Designing a nanobody against a thioredoxin family protein

The target is a thioredoxin family protein from Pseudomonadota, possibly a single domain of it. The site spans an alanine-rich helix and neighbouring strands and loops. All structures and binding outcomes here are computer predictions rather than measurements.

Target sequence: MKSVVRHAFAASLLLASCWSQALTLAPYSQSALAAAQKAGAPVVLHFHANWCPTCRAQDKAFEALKADPSLNVTLMQVDYDKEKALEKQMHVTAQSTLIVLHGATERSRSTGETDPARLKSTLQSAL

Starting nanobody: QVKLQESGGGLVQPGGSLRLSCASSVPVSSLFVVGWYRQAPGKQRELVAGISRGGTINYADSVKGRFTISRDDAKNTVFLQMNSLTTEDTAVYYCNAFLISGRGIYEYWGQGTQVTVSS

Computed backbone of the complex, before any changes:
Amino acid sequence: MKSVVRHAFAASLLLASCWSQALTLAPYSQSALAAAQKAGAPVVLHFHANWCPTCRAQDKAFEALKADPSLNVTLMQVDYDKEKALEKQMHVTAQSTLIVLHGATERSRSTGETDPARLKSTLQSAL
Amino acid sequence: QVKLQESGGGLVQPGGSLRLSCASSVPVSSLFVVGWYRQAPGKQRELVAGISRGGTINYADSVKGRFTISRDDAKNTVFLQMNSLTTEDTAVYYCNAFLISGRGIYEYWGQGTQVTVSS
């Protein structure tokens, strides 16, 4: 693999084929979550508000983690102020909550975590 | 706009095989989840098989062991190989996909292809 400036990114794309899947950030949608669960796809729900400092710290960590090709996980950002039905269904009471799903099974959850290493471990647990 | 085009449907005898294709106007490697659904007359549309971008696969119980979903990134196509077909498999088969764009997540459907299993 060739490296250039910013190389670790730009040149390769390369170390892996187009099947190399990295962390994908997406807005929550009920139909997309249902489709992911039916396909057994690993998903993490991130209950998020723009006014939440903890959520912003988490966002920064997740942006950096997009460079890690081993994290083949979809992180769905759930608007905490709008998605009240999902919050009730999942028993979520605070923004910054992460819920780890593998298919239909909840594997873990956390609230308020900002340490990048612990956040990475959380994403890995969906795999 | 993503366009999904199904093909490969038709008339087949019980016990026969068909291979459905879902061609995509965008790289299938960019599609978050691709699924095959079917709708028989008078019934609700149901999932048959799904494949995630990472290659995770799931099947409806009624088709496990008989159907195989696969993805060919070079051809921009998702396939459904259907073996050991029965009359219960008669339906319109639809391709469904989600695309994640920086502005949201978008759902697309094909127009469907008819599969008829009859003796």
């Amino acid at each position: 693999m060739k490296s250039v400036v910013r190389h670790a990114f730009a040149a390769s794309l390369l170390l892996a084929s187009c099947w190399s899947q990295a962390l994908t950030l997406a807005p929550y949608s009920q139909s997309a979550l249902a489709a992911a669960q039916k396909a057994g796809a690993p998903v993490v729900l991130h209950f998020h508000a723009n006014w939440c400092p903890t959520c912003r710290a988490q966002d920064k960590a997740f942006e950096a983690l997009k460079a890690d090709p081993s994290l083949n996980v979809t992180l769905m950002q759930v608007d905490y102020d709008k998605e009240k039905a999902l919050e009730k269904q999942m028993h979520v009471t605070a923004q910054s909550t992460l819920i780890v799903l593998h298919g239909a099974t909840e594997r873990s959850r956390s609230t308020g975590e900002t340490d990048p290493a612990r956040l990475k471990s959380t994403l890995q647990s969906a795999l | 706009q993503v366009k999904l085009q199904e093909s490969g449907g038709g008339l087949v005898q019980p016990g026969g095989s068909l291979r459905l294709s879902c061609a995509s106007s965008v790289p299938v490697s960019s599609l978050f989840v691709v699924g095959w659904y079917r709708q028989a007359p008078g019934k609700q549309r149901e999932l048959v098989a799904g494949i995630s971008r990472g290659g995770t696969i799931n099947y409806a119980d009624s088709v496990k062991g008989r159907f195989t979903i696969s993805r060919d990134d070079a051809k921009n196509t998702v396939f459904l190989q259907m073996n050991s077909l029965t009359t219960e498999d008669t339906a319109v088969y639809y391709c469904n996909a989600f695309l994640i764009s920086g502005r949201g997540i978008y759902e697309y459907w094909g127009q469907g292809t008819q599969v008829t299993v009859s003796s």

Residues are numbered sequentially along each chain, not by an antibody scheme. The nanobody meets the site mainly through its three binding loops, CDR1, CDR2 and CDR3. Each trial alters the reference, the best design so far, which is initially the starting nanobody.

Trial 1. The binder's valine 33 changes to phenylalanine, arginine 53 to asparagine and isoleucine 105 to leucine. On the target, Val33 (CDR1) rests against Ala35, Arg53 (CDR2) hydrogen-bonds to Gln21 and Thr24, and Ile105 (CDR3) meets Ala32. The variant is predicted to bind far worse, with no reliable placement. Crowding by the ring or lost hydrogen bonds could be responsible.

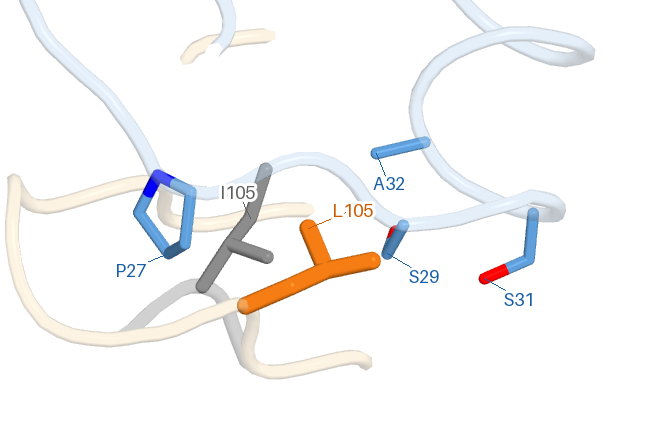
Isoleucine 105 (gray) to leucine (orange) is overlaid on the reference pose beside target Pro27 and Ala32 (blue). The close-ups each come from a single predicted structure, whose polar contacts are dashed; only those that persist from model to model count as bonds in the text.

Trial 2. Arginine 53 changes to glycine, phenylalanine 98 to asparagine and isoleucine 105 to leucine. Alongside the Arg53 and Ile105 contacts just described, Phe98 in CDR3 covers target Ser31, Ala32 and Ala35. Predicted binding is far worse, and the pose is uncertain. Asparagine may be too small and polar to cover this helix, though its effect is not isolated.

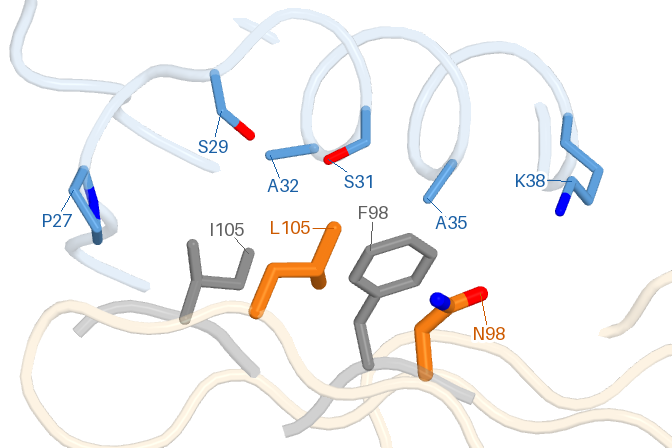
Isoleucine 105 to leucine and phenylalanine 98 to asparagine appear with target Ser31, Ala32 and Ala35.

Trial 3. Phenylalanine 32 changes to tyrosine and isoleucine 100 to serine. Phe32 (CDR1) lies against target Ala36, Thr74 and Met76, and Ile100 (CDR3) against Thr24 and Ala26. This design is predicted to bind far worse and finds no convincing fit. Both changes put hydroxyls into largely nonpolar contacts, where burying them is probably costly.

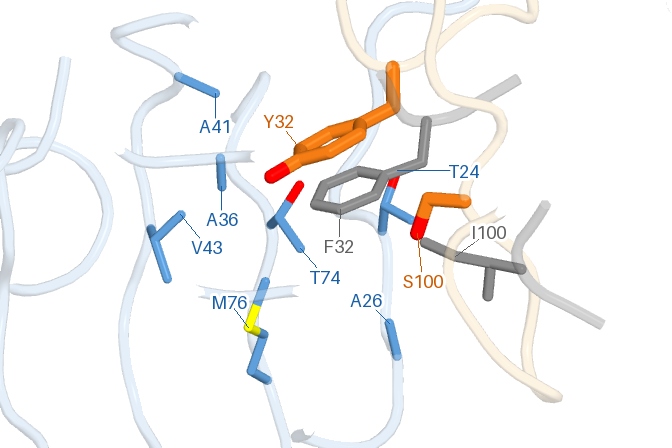
Phenylalanine 32 to tyrosine and isoleucine 100 to serine appear with target Thr24, Ala26, Ala36 and Thr74.

Trial 4. In CDR3, phenylalanine 98 changes to asparagine and glutamate 107 to alanine. Phe98 covers the target helix, whereas Glu107 only grazes its Ser31. The pair is predicted to bind far worse, leaving no dependable structure. Losing the ring, as in trial 2, is the likelier cause.

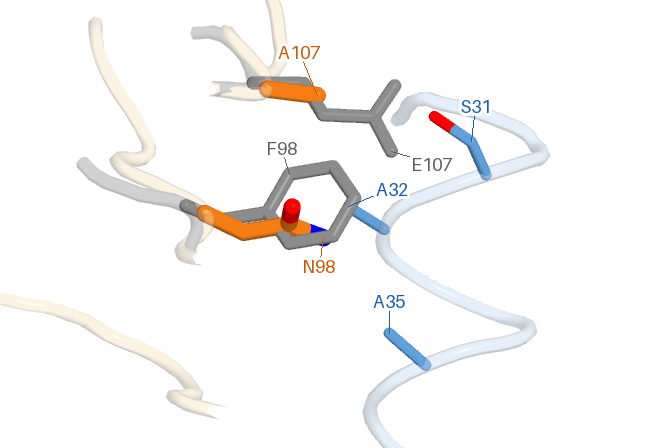
Phenylalanine 98 to asparagine and glutamate 107 to alanine are overlaid on the reference pose near target Ser31, Ala32 and Ala35.

Trial 5. Phenylalanine 32 changes to tyrosine and arginine 53 to asparagine. The former sits against target Ala36, Thr74 and Met76, while the latter bonds to Gln21 and Thr24. Binding is predicted to be far worse, with the pose unresolved. The added hydroxyl or asparagine's shorter reach could explain this.

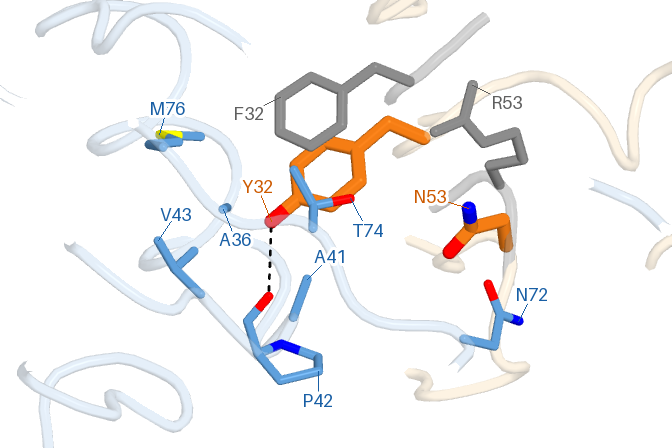
Phenylalanine 32 to tyrosine and arginine 53 to asparagine appear with target Ala36, Asn72, Thr74 and Met76.

Trial 6. In CDR3, glycine 104 changes to glutamine and isoleucine 105 to leucine. Gly104 brushes target Pro27, and Ile105 meets Ala32. The variant is predicted to bind better and becomes the reference. Gln104 remains peripheral, but Leu105 reaches both Pro27 and Ala32. The binder's Arg103 gains a salt bridge to target Glu63, although it also nears the like-charged Lys66. Wider nonpolar contact and the salt bridge may both contribute.

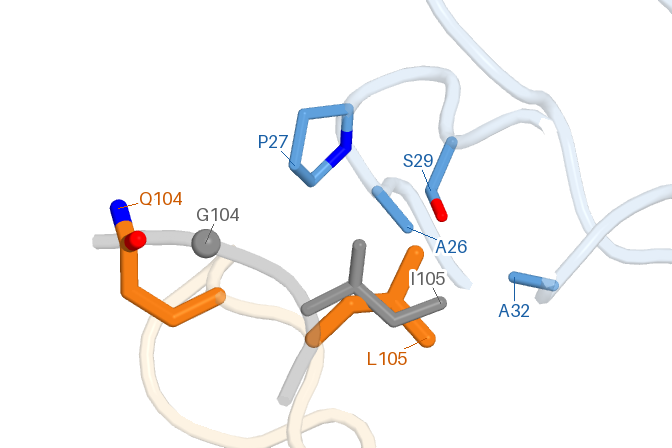
Isoleucine 105 to leucine and glycine 104 to glutamine appear with target Pro27 and Ala32.

Trial 7. Serine 52 changes to leucine, glycine 54 to proline and leucine 105 back to isoleucine. In CDR2, Ser52 rests on target Ala41 and Gly54 skims Asn72; Leu105 spans Pro27 and Ala32. Predicted to bind far better, this design becomes the reference. Ile105 keeps both contacts, Leu52 only brushes the target, and Pro54 makes no lasting contact. Elsewhere, Phe32 gains target Thr24 and Ala26, Ile100 trades Thr24 for Pro27, and Val33 and Asn58 lose packing against Ala36 and Lys38, respectively. The changed residues' own contacts do not explain the gain; proline may stiffen CDR2 in a favorable shape.

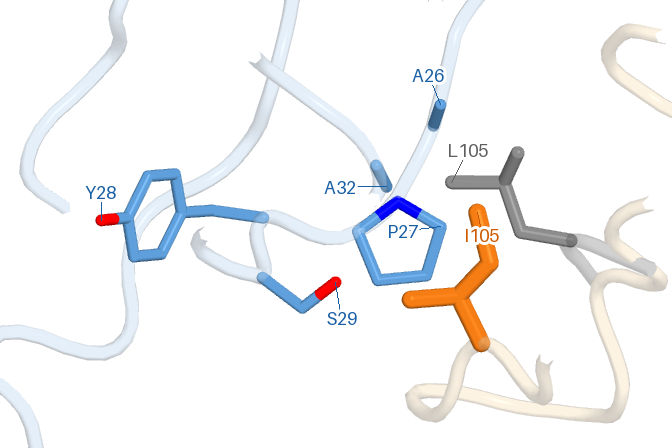
Leucine 105 to isoleucine appears with target Pro27, Tyr28 and Ala32.

Trial 8. Asparagine 58 changes to tyrosine, isoleucine 100 to glycine and glutamine 104 to isoleucine. Asn58 (CDR2) hydrogen-bonds to the backbone of target Lys38 and touches Ala39, Ile100 covers Ala26 and Pro27, and Gln104 grazes Pro27. The result is predicted to bind far worse and cannot be placed reliably. It plausibly sacrifices both the backbone bond and nonpolar packing.

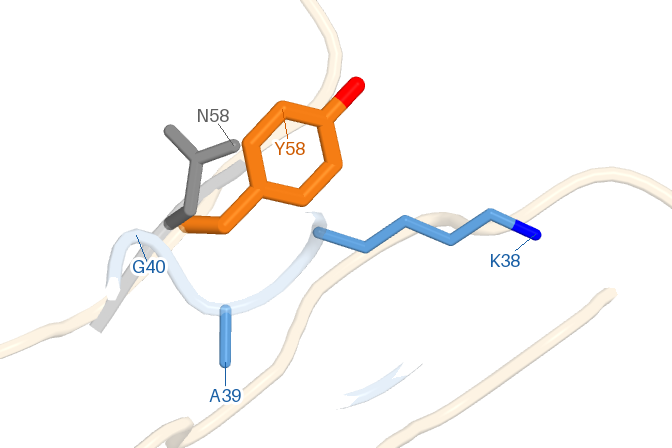
Asparagine 58 to tyrosine is overlaid on the reference pose beside target Lys38, Ala39 and Gly40.

Trial 9. Asparagine 58, bonded to the target's Lys38 backbone, changes to glutamate, and glutamine 104, near target Pro27, to tryptophan. Predicted binding is far worse, and no clear pose emerges. Unlike asparagine, a charged glutamate side chain cannot donate a hydrogen bond, which may matter here, as may tryptophan's bulk.

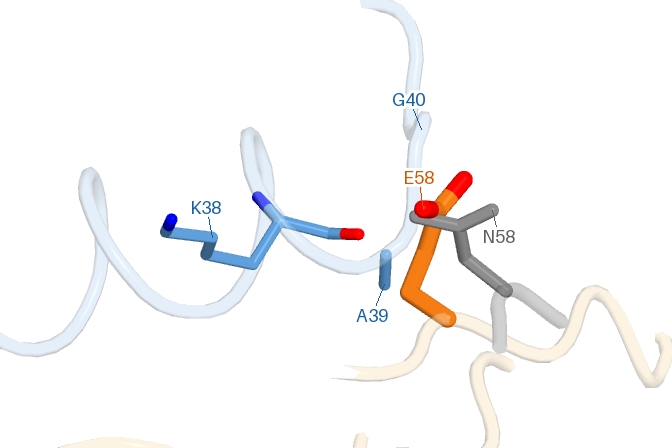
Asparagine 58 to glutamate appears with target Lys38, Ala39 and Gly40.

Trial 10. Phenylalanine 32 changes to arginine, glycine 50 to serine and threonine 56 to isoleucine. Phe32 contacts target Thr24, Ala26, Ala36 and Thr74. In CDR2, Gly50 skims target Ala39, while Thr56 rests on Gly40 and hydrogen-bonds to Asn72. This variant is predicted to bind far worse, without a settled orientation. Burying a charge and removing threonine's hydroxyl are both plausible costs.

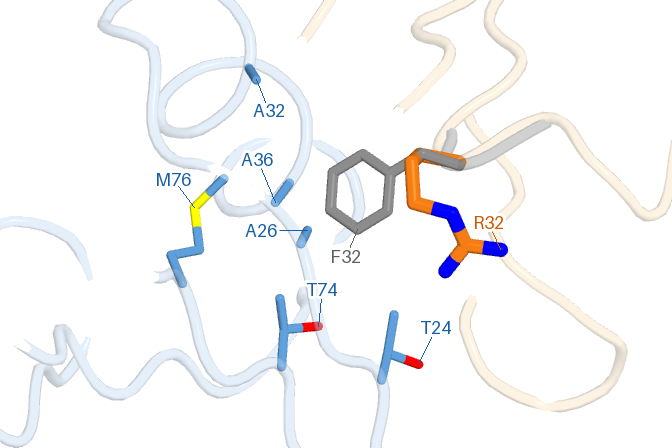
Phenylalanine 32 to arginine is overlaid on the reference pose among target Thr24, Ala26, Ala36 and Thr74.

Trial 11. Threonine 56 changes to glycine, asparagine 58 to serine and isoleucine 105 to leucine. The first two bond to target Asn72 and Lys38, and the third spans Pro27 and Ala32. Binding is predicted to be far worse, and the placement is doubtful. Since leucine is accommodated in trial 6, the shortened CDR2 side chains are the stronger suspects.

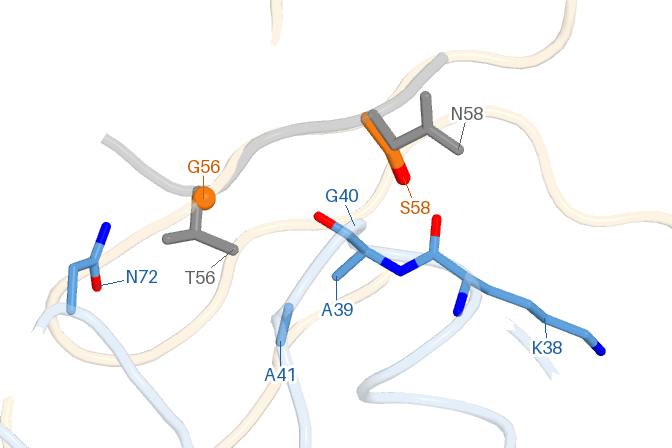
Asparagine 58 to serine and threonine 56 to glycine are overlaid on the reference pose near target Lys38, Gly40 and Asn72.

Trial 12. Isoleucine 105, against target Pro27 and Ala32, changes to threonine, and glutamate 107, grazing target Ser31, to arginine. The design is predicted to bind far worse and yields no trustworthy complex. Threonine may cover the nonpolar patch poorly, or the charge reversal may disturb CDR3.

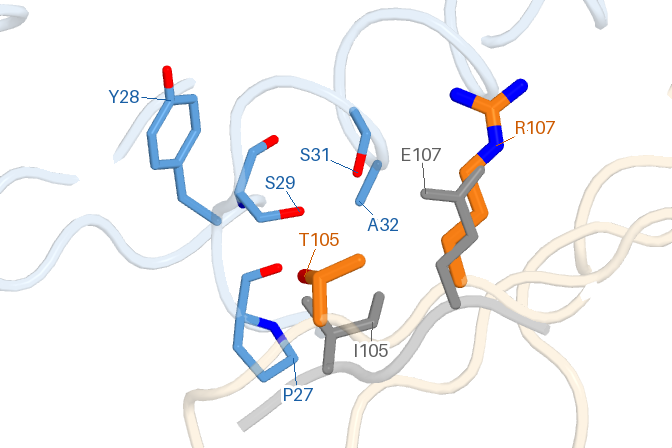
Isoleucine 105 to threonine and glutamate 107 to arginine are overlaid on the reference pose near target Pro27, Ser31 and Ala32.

Trial 13. In CDR2, isoleucine 51 changes to alanine and isoleucine 57 to aspartate. Both have only glancing contact with target Ala39. The variant is predicted to bind worse. The new residues still skim Ala39, but the binder's Phe32 loses target Ala36, suggesting an indirect effect through weakened loop support.

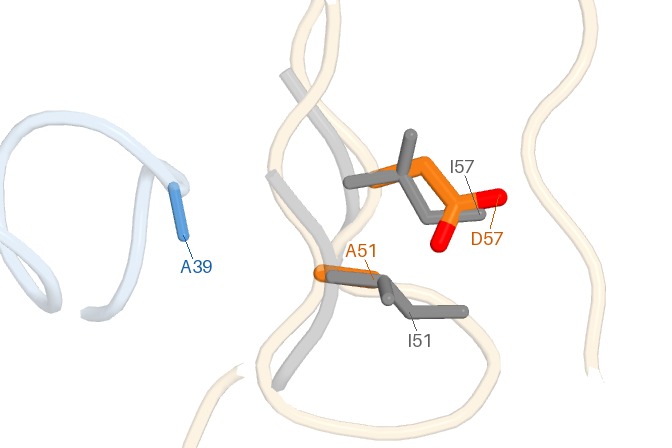
Isoleucine 51 to alanine and isoleucine 57 to aspartate appear with target Ala39.

Trial 14. Glycine 50 changes to tyrosine, arginine 53 to serine and isoleucine 100 to leucine. Gly50 skims target Ala39, Arg53 now merely brushes Thr24, and Ile100 covers Ala26 and Pro27. Predicted binding is far worse. The nanobody adopts a different pose, with Tyr50 on target Gln30, Ser31 and Ala34, Leu100 on Ala39, and Ser53 lacking a consistent partner. Tyrosine may be too large for the previous arrangement.

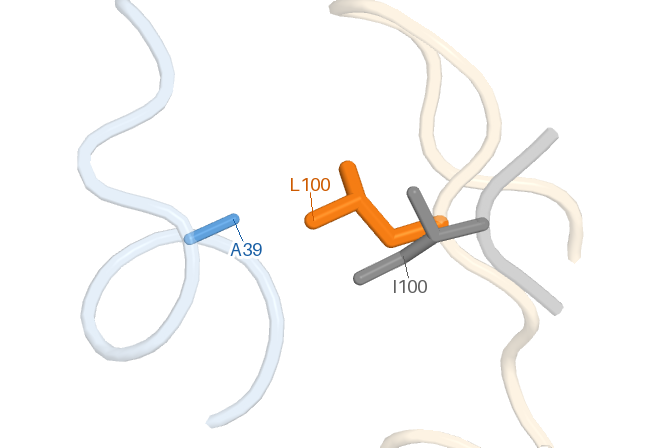
Isoleucine 100 to leucine appears beside target Ala39, with the reference binder overlaid on the variant's pose.

Trial 15. In CDR3, isoleucine 100 changes to alanine and glycine 102 to serine. Ile100 lies over target Ala26 and Pro27, and Gly102 just reaches Pro27. The pair is predicted to bind far worse, with no assured pose. Alanine is probably too short for this contact, though serine could also restrict the loop.

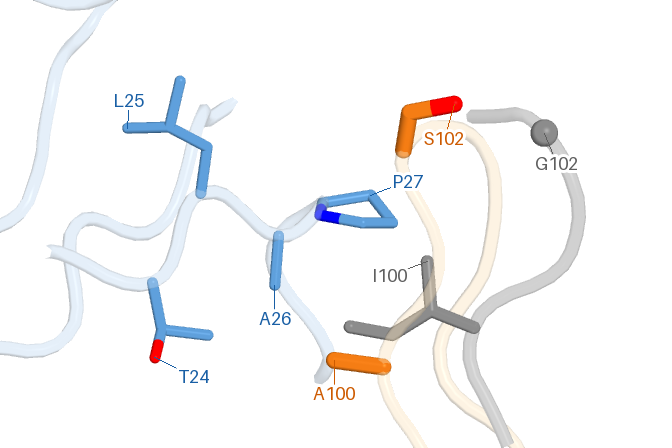
Isoleucine 100 to alanine and glycine 102 to serine appear with target Thr24, Ala26 and Pro27.

The best design comes from trial 7 and is predicted to bind far better than the start, with a confidently modelled interface. It carries serine 52 to leucine, glycine 54 to proline and glycine 104 to glutamine.

Final nanobody: QVKLQESGGGLVQPGGSLRLSCASSVPVSSLFVVGWYRQAPGKQRELVAGILRPGTINYADSVKGRFTISRDDAKNTVFLQMNSLTTEDTAVYYCNAFLISGRQIYEYWGQGTQVTVSS

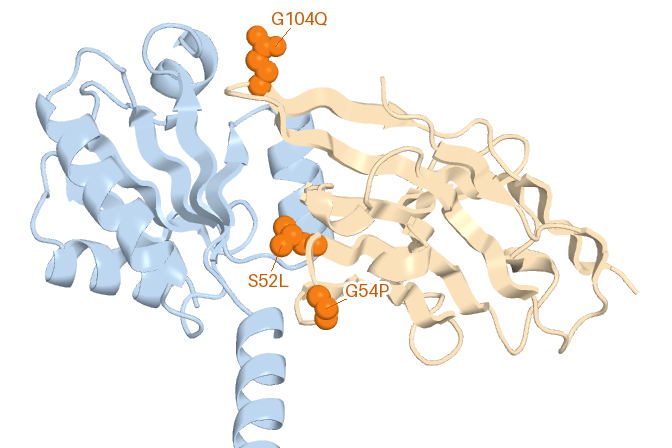
The final complex shows the target in pale blue and the binder in pale orange, with side chains that differ from the start as orange spheres.

The predictions favor substantial nonpolar side chains over this target's small residues: phenylalanine at binder position 32 against Thr24, Ala26, Ala36 and Thr74, phenylalanine at 98 and valine at 33 against the helix, and isoleucine at 100 and isoleucine or leucine at 105 around Pro27. They also favor keeping the binder's Thr56 and Asn58, which hydrogen-bond to target Asn72 and the Lys38 backbone. Framework Leu47 against target Lys38, and Arg103 bonded to target Asn50, complete the final interface.

Leu52, Pro54 and Gln104 are favored as a set, since no trial isolates a single change. The predictions disfavor combinations that shrink the nonpolar contacts or make them polar, replace the hydrogen-bonding residues at 56 and 58, put large rings at 33 or 50, or remove the isoleucines at 51 and 57.